# Side-chain recognition between a nanobody and UPF0102 protein C0622_09675

The target was UPF0102 protein C0622_09675, from Desulfuromonadaceae.

Target sequence: MEPAITVKRSPVSVRPPCIVKPLLVCGNIWSVAVTDERLALGAWGEEQAVHYLEKLGMKILERNYRTPVGEIDIVARQRKLLVFVEVKTRRSNAFGTPQEAVGPRKQQQIIRTAQWYLQNLGETRLQPRFDVVAVLGRGNGAAEITHLVDAFSL

Starting nanobody, numbered sequentially along the chain: QVQLQESGGGLVQAGGSLRLSCTTSGFNVSYWGMSWFRQAPGEEREFVGEILAIGGRTRYADSVKGRFTISRDNAKNTFYLQMNSLKTEDTAVYYCARLRIHRPGDYNPEYYAPWGQGTQVTVSS

Folding the sequences together gives this model.
């Protein structure tokens, strides 16, 4: 199966788009490869977070739950606890990025999305909790997990 | 108010057994990881063991593995440390603490809140 980098031939306009010319193809390949690498890192980080949460005994109910008011990376359940999880993924970068808290706007977006989820469940005495799972890729394929339990609240 | 209270400490002869309790309030214990630490005079707090949330996975410091067991009674909001084959080296103040930041394999005391006030265990020869 061809990767997303190799596009279908465009019939007429630009024949297949940037892929047929060496420089354009190289430029498009580099741009698409960078985009795929970012998507792959995010997907890898989410998978690491899911495995971690499952080892804690949580059941994963949703991944990438989207609504008109926002998105939640993972919705998990532990008995009557409903955990809304924001996943933050970074590469190992000794000089770079400190682990960041979730800012107030993102917190509100997550809270609104969680309220949407709860309203559509119908019944329950489920208790919501908002967690952050930070995933740091360590150059050897290993993940370093930092789990901020109850990082913010309604 | 979230609170932890240790009990069950005391004086015991080497080779004996003792069970510590950590009674919790203000949160549902079944949803939180919990650890036991100990501190001898003039020393830093030392990790003793942990029990993760539901699922009950436990881990122990090498110095106590095979002798100490952590368990939980969710109905009573209580954690336990069963200490068997006690040695004089086990003499310390024992603390329970609730896990706030979980980094597997990293037991930095800054990752825990709240802490109990501690209970003294003294093992005589």
């Amino acid at each position: 199966m061809e990767p997303a980098i190799t596009v279908k031939r465009s019939p007429v306009s630009v024949r297949p788009p940037c892929i047929v010319k060496p420089l354009l193809v190289c430029g498009n390949i580099w741009s698409v490869a960078v985009t795929d690498e970012r998507l792959a890192l995010g997907a890898w980080g989410e998978e690491q977070a899911v495995h971690y949460l499952e080892k804690l005994g949580m059941k994963i109910l949703e991944r990438n739950y989207r609504t008109p008011v926002g998105e939640i990376d993972i919705v998990a359940r532990q008995r009557k606890l409903l955990v809304f999880v924001e996943v933050k993924t970074r590469r190992s970068n000794a000089f770079g990025t400190p682990q960041e808290a979730v800012g107030p706007r993102k917190q509100q977006q997550i809270i609104r999305t969680a309220q949407w989820y709860l309203q559509n469940l119908g019944e329950t005495r489920l208790q919501p909790r908002f967690d952050v799972v930070a995933v740091l890729g360590r150059g050897n394929g290993a993940a370093e997990i930092t789990h901020l339990v109850d990082a913010f609240s309604l | 108010q979230v609170q932890l209270q240790e009990s069950g400490g005391g004086l015991v002869q080497a080779g004996g057994s003792l069970r510590l309790s950590c009674t919790t309030s203000g949160f549902n214990v079944s949803y939180w990881g919990m650890s036991w630490f100990r501190q001898a005079p003039g020393e830093e707090r030392e990790f003793v063991g942990e029990i993760l949330a539901i699922g009950g996975r436990t881990r122990y410091a090498d110095s106590v593995k095979g002798r100490f067991t952590i368990s939980r009674d969710n109905a009573k909001n209580t954690f336990y440390l069963q200490m068997n084959s006690l040695k004089t080296e086990d003499t310390a103040v024992y603390y329970c603490a609730r896990l706030r930041i979980h980094r597997p394999g990293d037991y930095n005391p800054e990752y825990y809140a709240p802490w109990g006030q501690g209970t003294q265990v003294t093992v005589s020869s």

Every structure and binding outcome described here was computed, not measured.

## CDR1 and its neighboring loops

The first mutant, N28T in the binder's CDR1, was predicted to be helpful. Neither asparagine nor threonine made a lasting contact with the target, so the contacts did not explain the gain. This mutant became the template, the best design so far and the one on which further replacements were made.

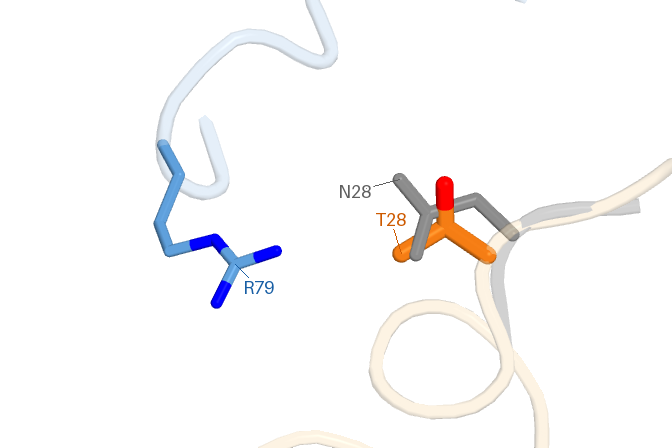
N28T is shown with target R79, with the old side chain in gray, the new one in orange and the target in blue. Here and below, any dashes link polar atoms that lie close in one sampled model; the text goes by what most predictions agree on, which may be fewer bonds.

The pair I54F and H102S was strongly disfavored by the calculation. In the template, I54 of CDR2 rested against target G57 and Q78. H102 of CDR3 lay against target Y52 and hydrogen-bonded to it, while its backbone paired with that of target H147. The mutant could not be placed reliably on the target. Serine may have been too short to reach Y52, or phenylalanine too bulky for its site, but the effects could not be separated.

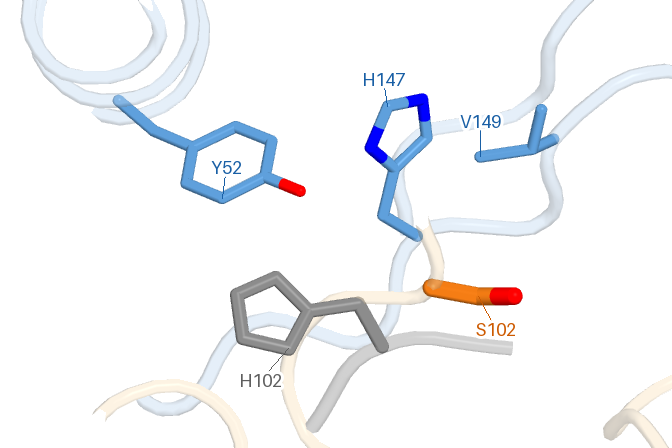
H102S is shown with target Y52, H147 and V149.

Y31N with R57E was predicted to be harmful. The binder's Y31 had lain against target Q78 and L81, with its hydroxyl bonded to the backbone of target K80 and its own backbone bonded to target R129. N31 kept the L81 and R129 contacts and added a backbone hydrogen bond to Q78, but lost the bond to K80. Binder position 57 only grazed target K55 with either charge, and binder I54 gained a contact with target R79. Loss of the tyrosine was a plausible cause, although R57E may have contributed.

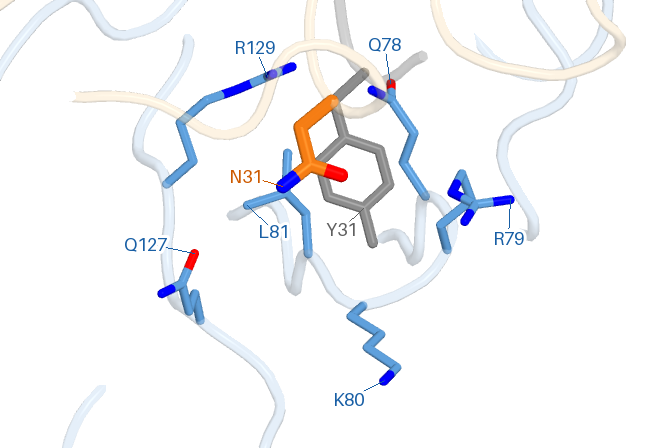
Y31N is shown with target Q78, K80, L81 and R129.

## CDR3 along the target's strand

Combining I54H with R103H was predicted to be very damaging, and no dependable model of the complex emerged. The binder's R103 had formed a salt bridge with target E144 and had both leaned on and hydrogen-bonded to target T146. Histidine is shorter than arginine and mostly uncharged, so it would be a poor partner for the glutamate. The other replacement put a polar ring where isoleucine had met target G57 and Q78, and either change could have been responsible.

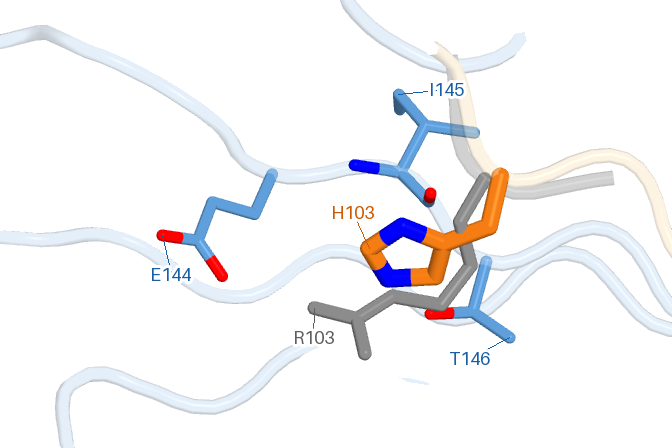
R103H, laid onto the template's pose, is shown with target E144, I145 and T146.

The calculation also strongly disfavored R100I with H102L, finding no convincing bound arrangement. In the template, the backbones of binder R100 and H102 were hydrogen-bonded to those of target V149 and H147, respectively. Such bonds do not require a particular side chain, but they do need the loop held in register. Leucine could not supply histidine's hydrogen bond to target Y52, and the branched isoleucine may also have altered the loop.

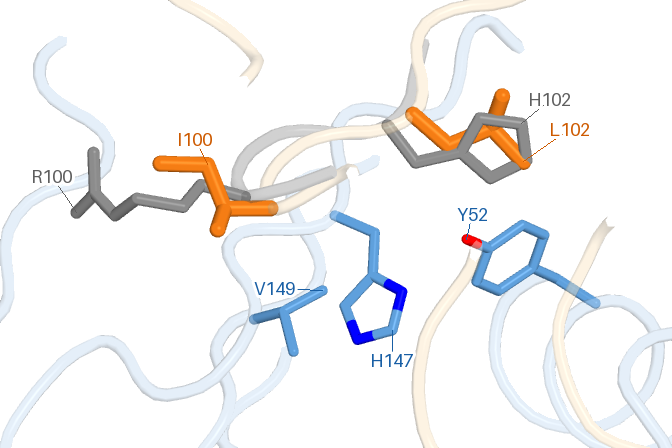
H102L and R100I, laid onto the template's pose, are shown with target Y52, H147 and V149.

R100M alone was predicted to be harmful. The backbone hydrogen bond to target V149 survived, so no lost contact accounted for the result. Methionine keeps much of arginine's length, which suggested that the charged, polar tip had some value. The template still carried only N28T.

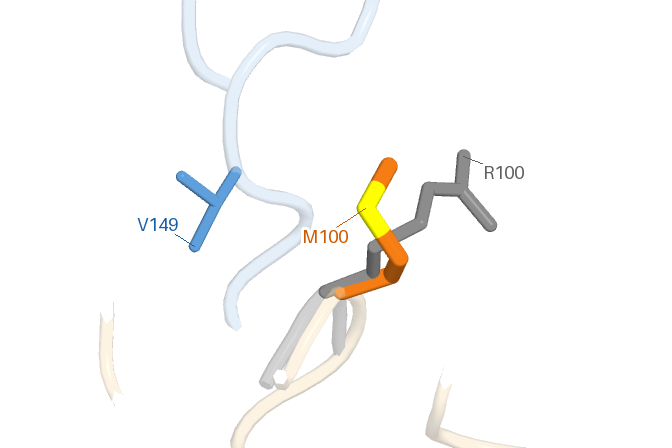
R100M is shown with target V149.

## The rim at target L56 and R79

S30Q together with A53Y was predicted to be advantageous, and both replacements entered the template. The binder's S30 had hydrogen-bonded to target R79 and, through its backbone, to target Q78, whereas Q30 only brushed R79. In CDR2, A53 had scarcely reached target L56 and Q78, while Y53 settled against L56. Covering a leucine with an aromatic ring may have outweighed the lost hydrogen bonds, though neither replacement was tested alone.

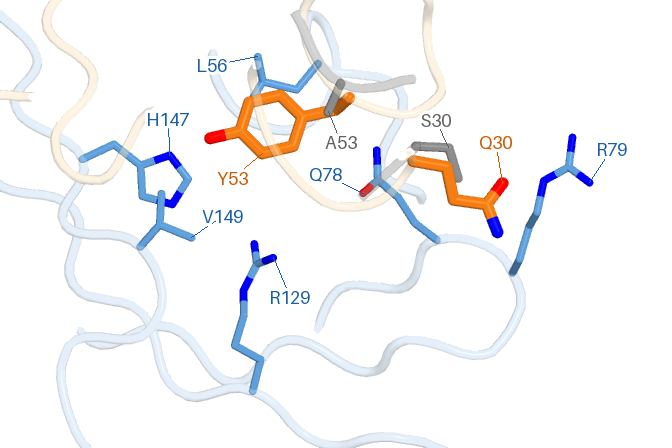
A53Y and S30Q are shown with target residues including L56, Q78 and R79.

## The contacts of CDR3 and CDR1

I101L was predicted to be severely damaging. The binder's I101 had made only glancing contact with target T146 and H147, and leucine actually lay more closely against the target, at T146 and L148. The contacts therefore offered no explanation. One possibility was that isoleucine, which branches next to the backbone and favors an extended chain, helped align the backbone hydrogen bonds on either side of it.

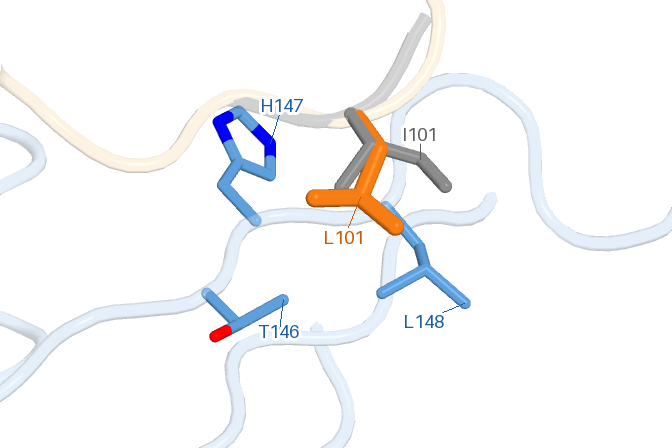
I101L is shown with target T146, H147 and L148.

The mutant carrying Y31Q and H102S was heavily disfavored, and its position on the target was left uncertain. It lacked both the tyrosine ring that now spanned target Q78, R79 and L81 and the histidine ring that met target Y52. Glutamine and serine can form hydrogen bonds, but neither offers a comparable flat surface. How the penalty was shared between them was unknown.

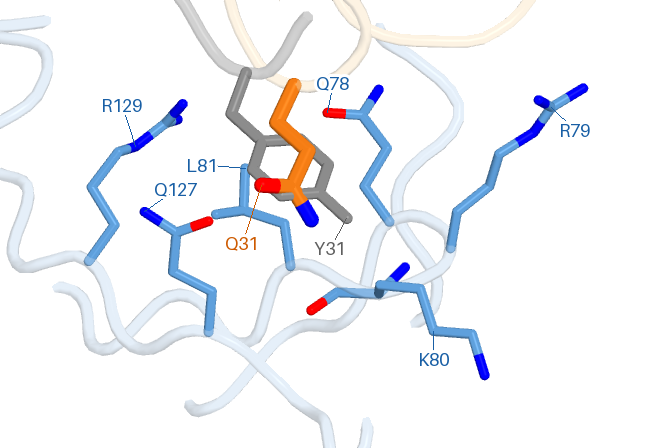
Y31Q is shown with target Q78, R79, K80, L81 and R129.

Q30D with Y31I was predicted to be very harmful. D30 formed a salt bridge with target R79, which glutamine had only brushed, and binder W32 and P104 gained contacts with target R129 and Y52, respectively. I31, however, touched only target L81, giving up the tyrosine's contacts with Q78 and R79 and the hydrogen bonds to K80 and R129. The new interactions apparently could not make up for those losses.

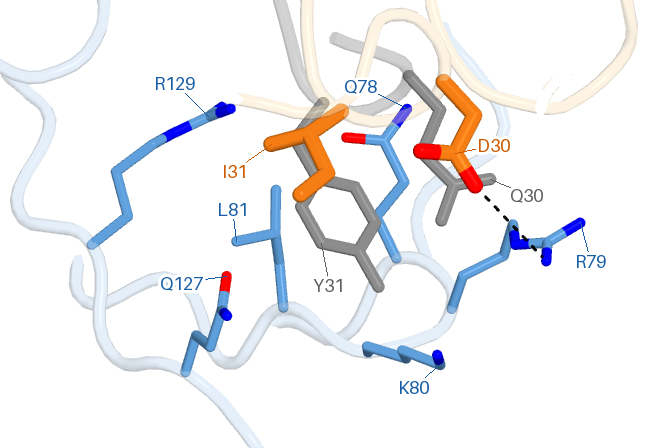
Y31I and Q30D are shown with target Q78, R79, K80, L81 and R129.

On its own, H102L was strongly disfavored by the calculation and yielded no trustworthy complex. This replacement was thus sufficient for a large penalty without R100I, its earlier companion. Leucine is close to histidine in size but neither flat nor polar, so the site beside target Y52 seemed to need more than bulk.

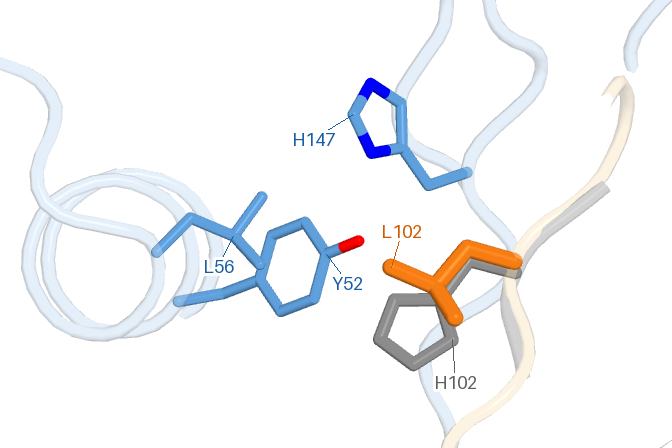
H102L is shown with target Y52, L56 and H147.

The charge reversal R103D was predicted to be highly damaging, again with no reliable placement. Arginine had reached across target T146 to pair with target E144. Aspartate is much shorter and would bring a negative charge toward that glutamate, so an attraction was probably exchanged for a repulsion.

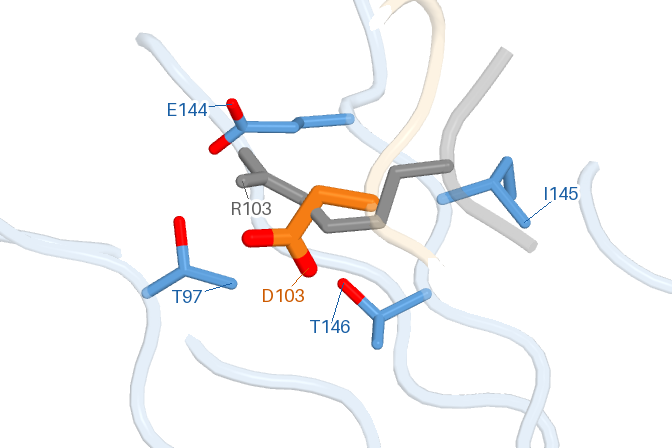
R103D, laid onto the template's pose, is shown with target T97, E144, I145 and T146.

The calculation heavily disfavored L52M with H102V. Binder position 52 only skimmed target L56, whether as leucine or methionine. V102 kept the backbone pairing with target H147 and rested against that residue, but both the ring contact and the hydrogen bond with target Y52 were gone. Although L52M could not be cleared, the result agreed with the other H102 mutants in suggesting that backbone pairing alone was insufficient.

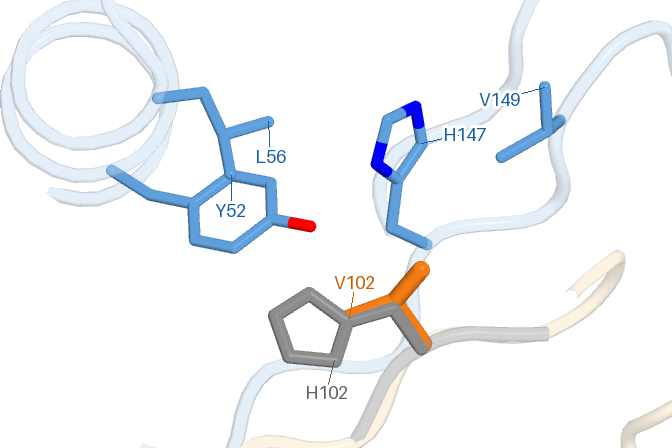
H102V is shown with target Y52, L56, H147 and V149.

I101G was predicted to be very harmful, and no well-defined complex was obtained. Removing the side chain should have cost little direct contact, since isoleucine had hardly touched target T146 and H147. Glycine makes a backbone more flexible, however. Taken with I101L, this pointed to a role for the binder's I101 in shaping CDR3.

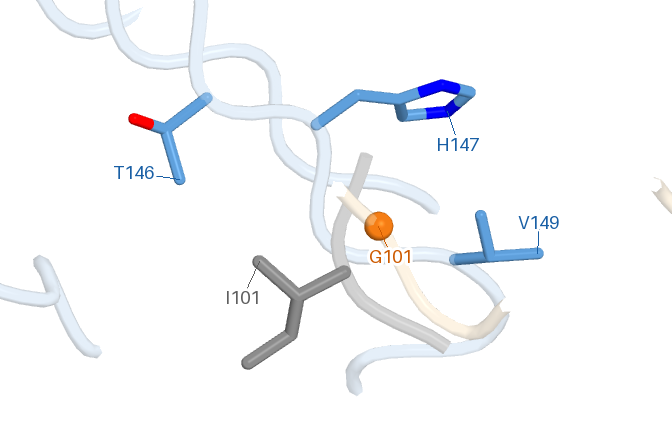
I101G, laid onto the template's pose, is shown with target T146, H147 and V149.

## Binder position 31 and the target's R79 loop

Y31R was strongly disfavored by the calculation, which could not settle on a bound position. The tyrosine had occupied a site bordered by target R79, K80 and R129, all positively charged. Arginine removed the ring and added another positive charge, which this part of the target probably repelled.

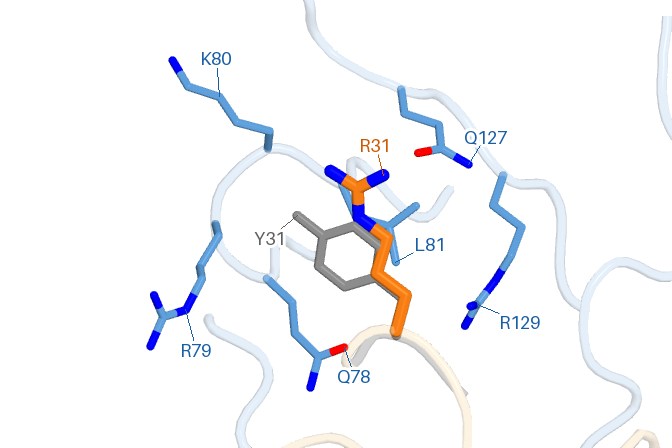
Y31R, laid onto the template's pose, is shown with target R79, K80, L81 and R129.

Y31V, too, was predicted to be severely damaging. Valine still lay against target Q78 and L81 and kept the backbone hydrogen bond to target R129, but it lost the contact with R79 and the bond to the K80 backbone. As with isoleucine, a shorter nonpolar side chain appeared to satisfy only part of the site.

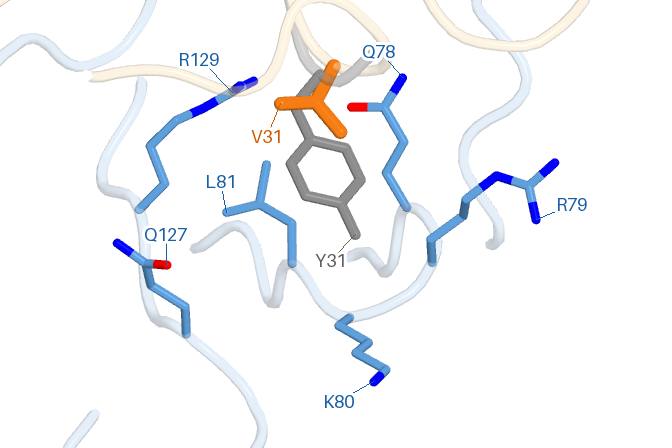
Y31V is shown with target Q78, R79, K80, L81 and R129.

Y31D was predicted to be tolerated, faring about as well as the template. D31 lost the hydrogen bonds to target K80 and R129, but it stayed against L81, bonded to Q78 through its backbone and formed a salt bridge with R79. Binder Q30 also came to rest on R79. A negative charge in these basic surroundings seemed to compensate for the missing ring, as none of the neutral or positive replacements appeared to do. With no clear gain, the template kept Y31.

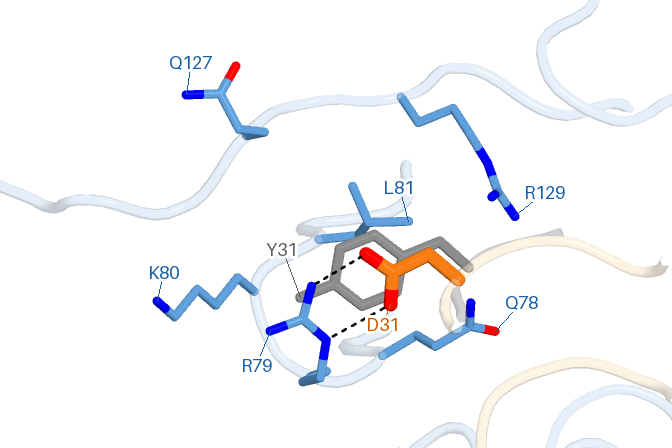
Y31D is shown with target Q78, R79, K80, L81 and R129.

## The outskirts of CDR2 and CDR3

G56D with A113D was favored by the calculation, and both replacements were kept. Neither binder position held a steady contact with the target before or after. Elsewhere, the side chain of binder R100 gained a hydrogen bond to the backbone of target V149. The aspartates may have acted indirectly, through loop shape or overall charge, but the contacts did not show how, or which of them mattered.

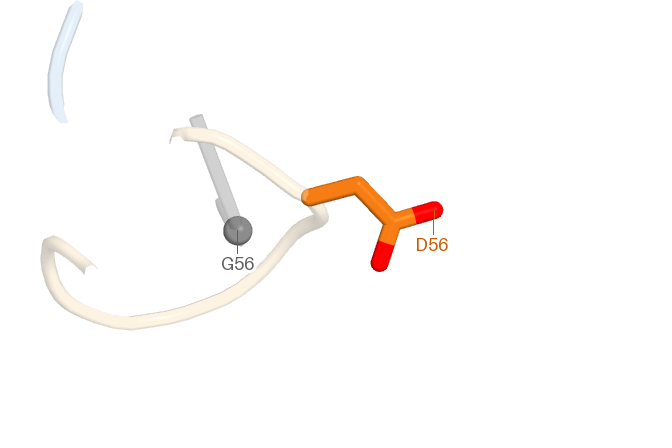
G56D is shown with no target residue close enough to be drawn.

## The interface as a whole

The best design carried N28T, S30Q, A53Y, G56D and A113D. The calculation strongly favored it over the starting nanobody and modelled its interface with confidence.

Final sequence: QVQLQESGGGLVQAGGSLRLSCTTSGFTVQYWGMSWFRQAPGEEREFVGEILYIGDRTRYADSVKGRFTISRDNAKNTFYLQMNSLKTEDTAVYYCARLRIHRPGDYNPEYYDPWGQGTQVTVSS

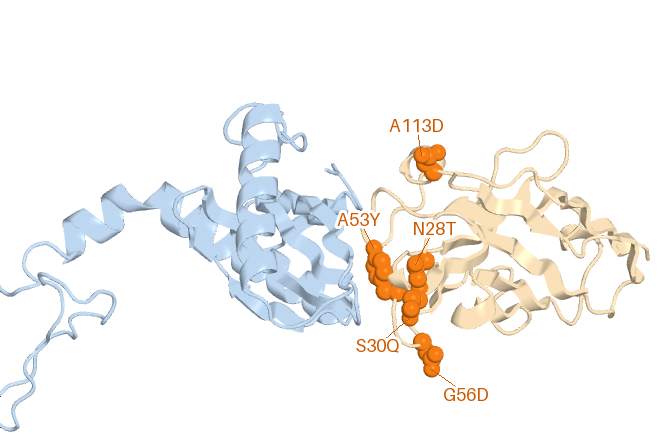
The final complex is shown with the target in pale blue, the binder in pale orange and the side chains that differ from the start as orange spheres.

The predictions favored a binder whose CDR3 ran alongside the target's strand and the loop beyond it, pairing backbone to backbone with target H147 and V149. They preferred histidine at binder position 102, offering a ring and a hydrogen bond to target Y52, and arginine at 103, reaching over target T146 to E144. Isoleucine was preferred at 101, probably for loop shape. Arginine was preferred at 100, where in the final model its side chain bonded to the backbone of target V149 and D150.

In CDR1, the favored residue at position 31 was tyrosine, spanning target Q78, R79 and L81 and bonding to the K80 backbone, with aspartate a comparable alternative. Binder W32 lay against target V149 and D150 but was never varied. Around the rim of the final model, binder Q30 hydrogen-bonded to target R79, binder Y53 and I54 rested on target Q78, and binder R57 bonded to the backbone of target K55. Q30 and Y53 were favored as a pair, as were the outlying D56 and D113, while T28 was favored alone.

The calculations argued against aliphatic side chains or arginine at binder position 31, loss of the histidine at 102, loss of the positive charge at 100 or 103, and leucine or glycine at 101. Every predicted gain came from the rim or beyond it, with these central residues left intact.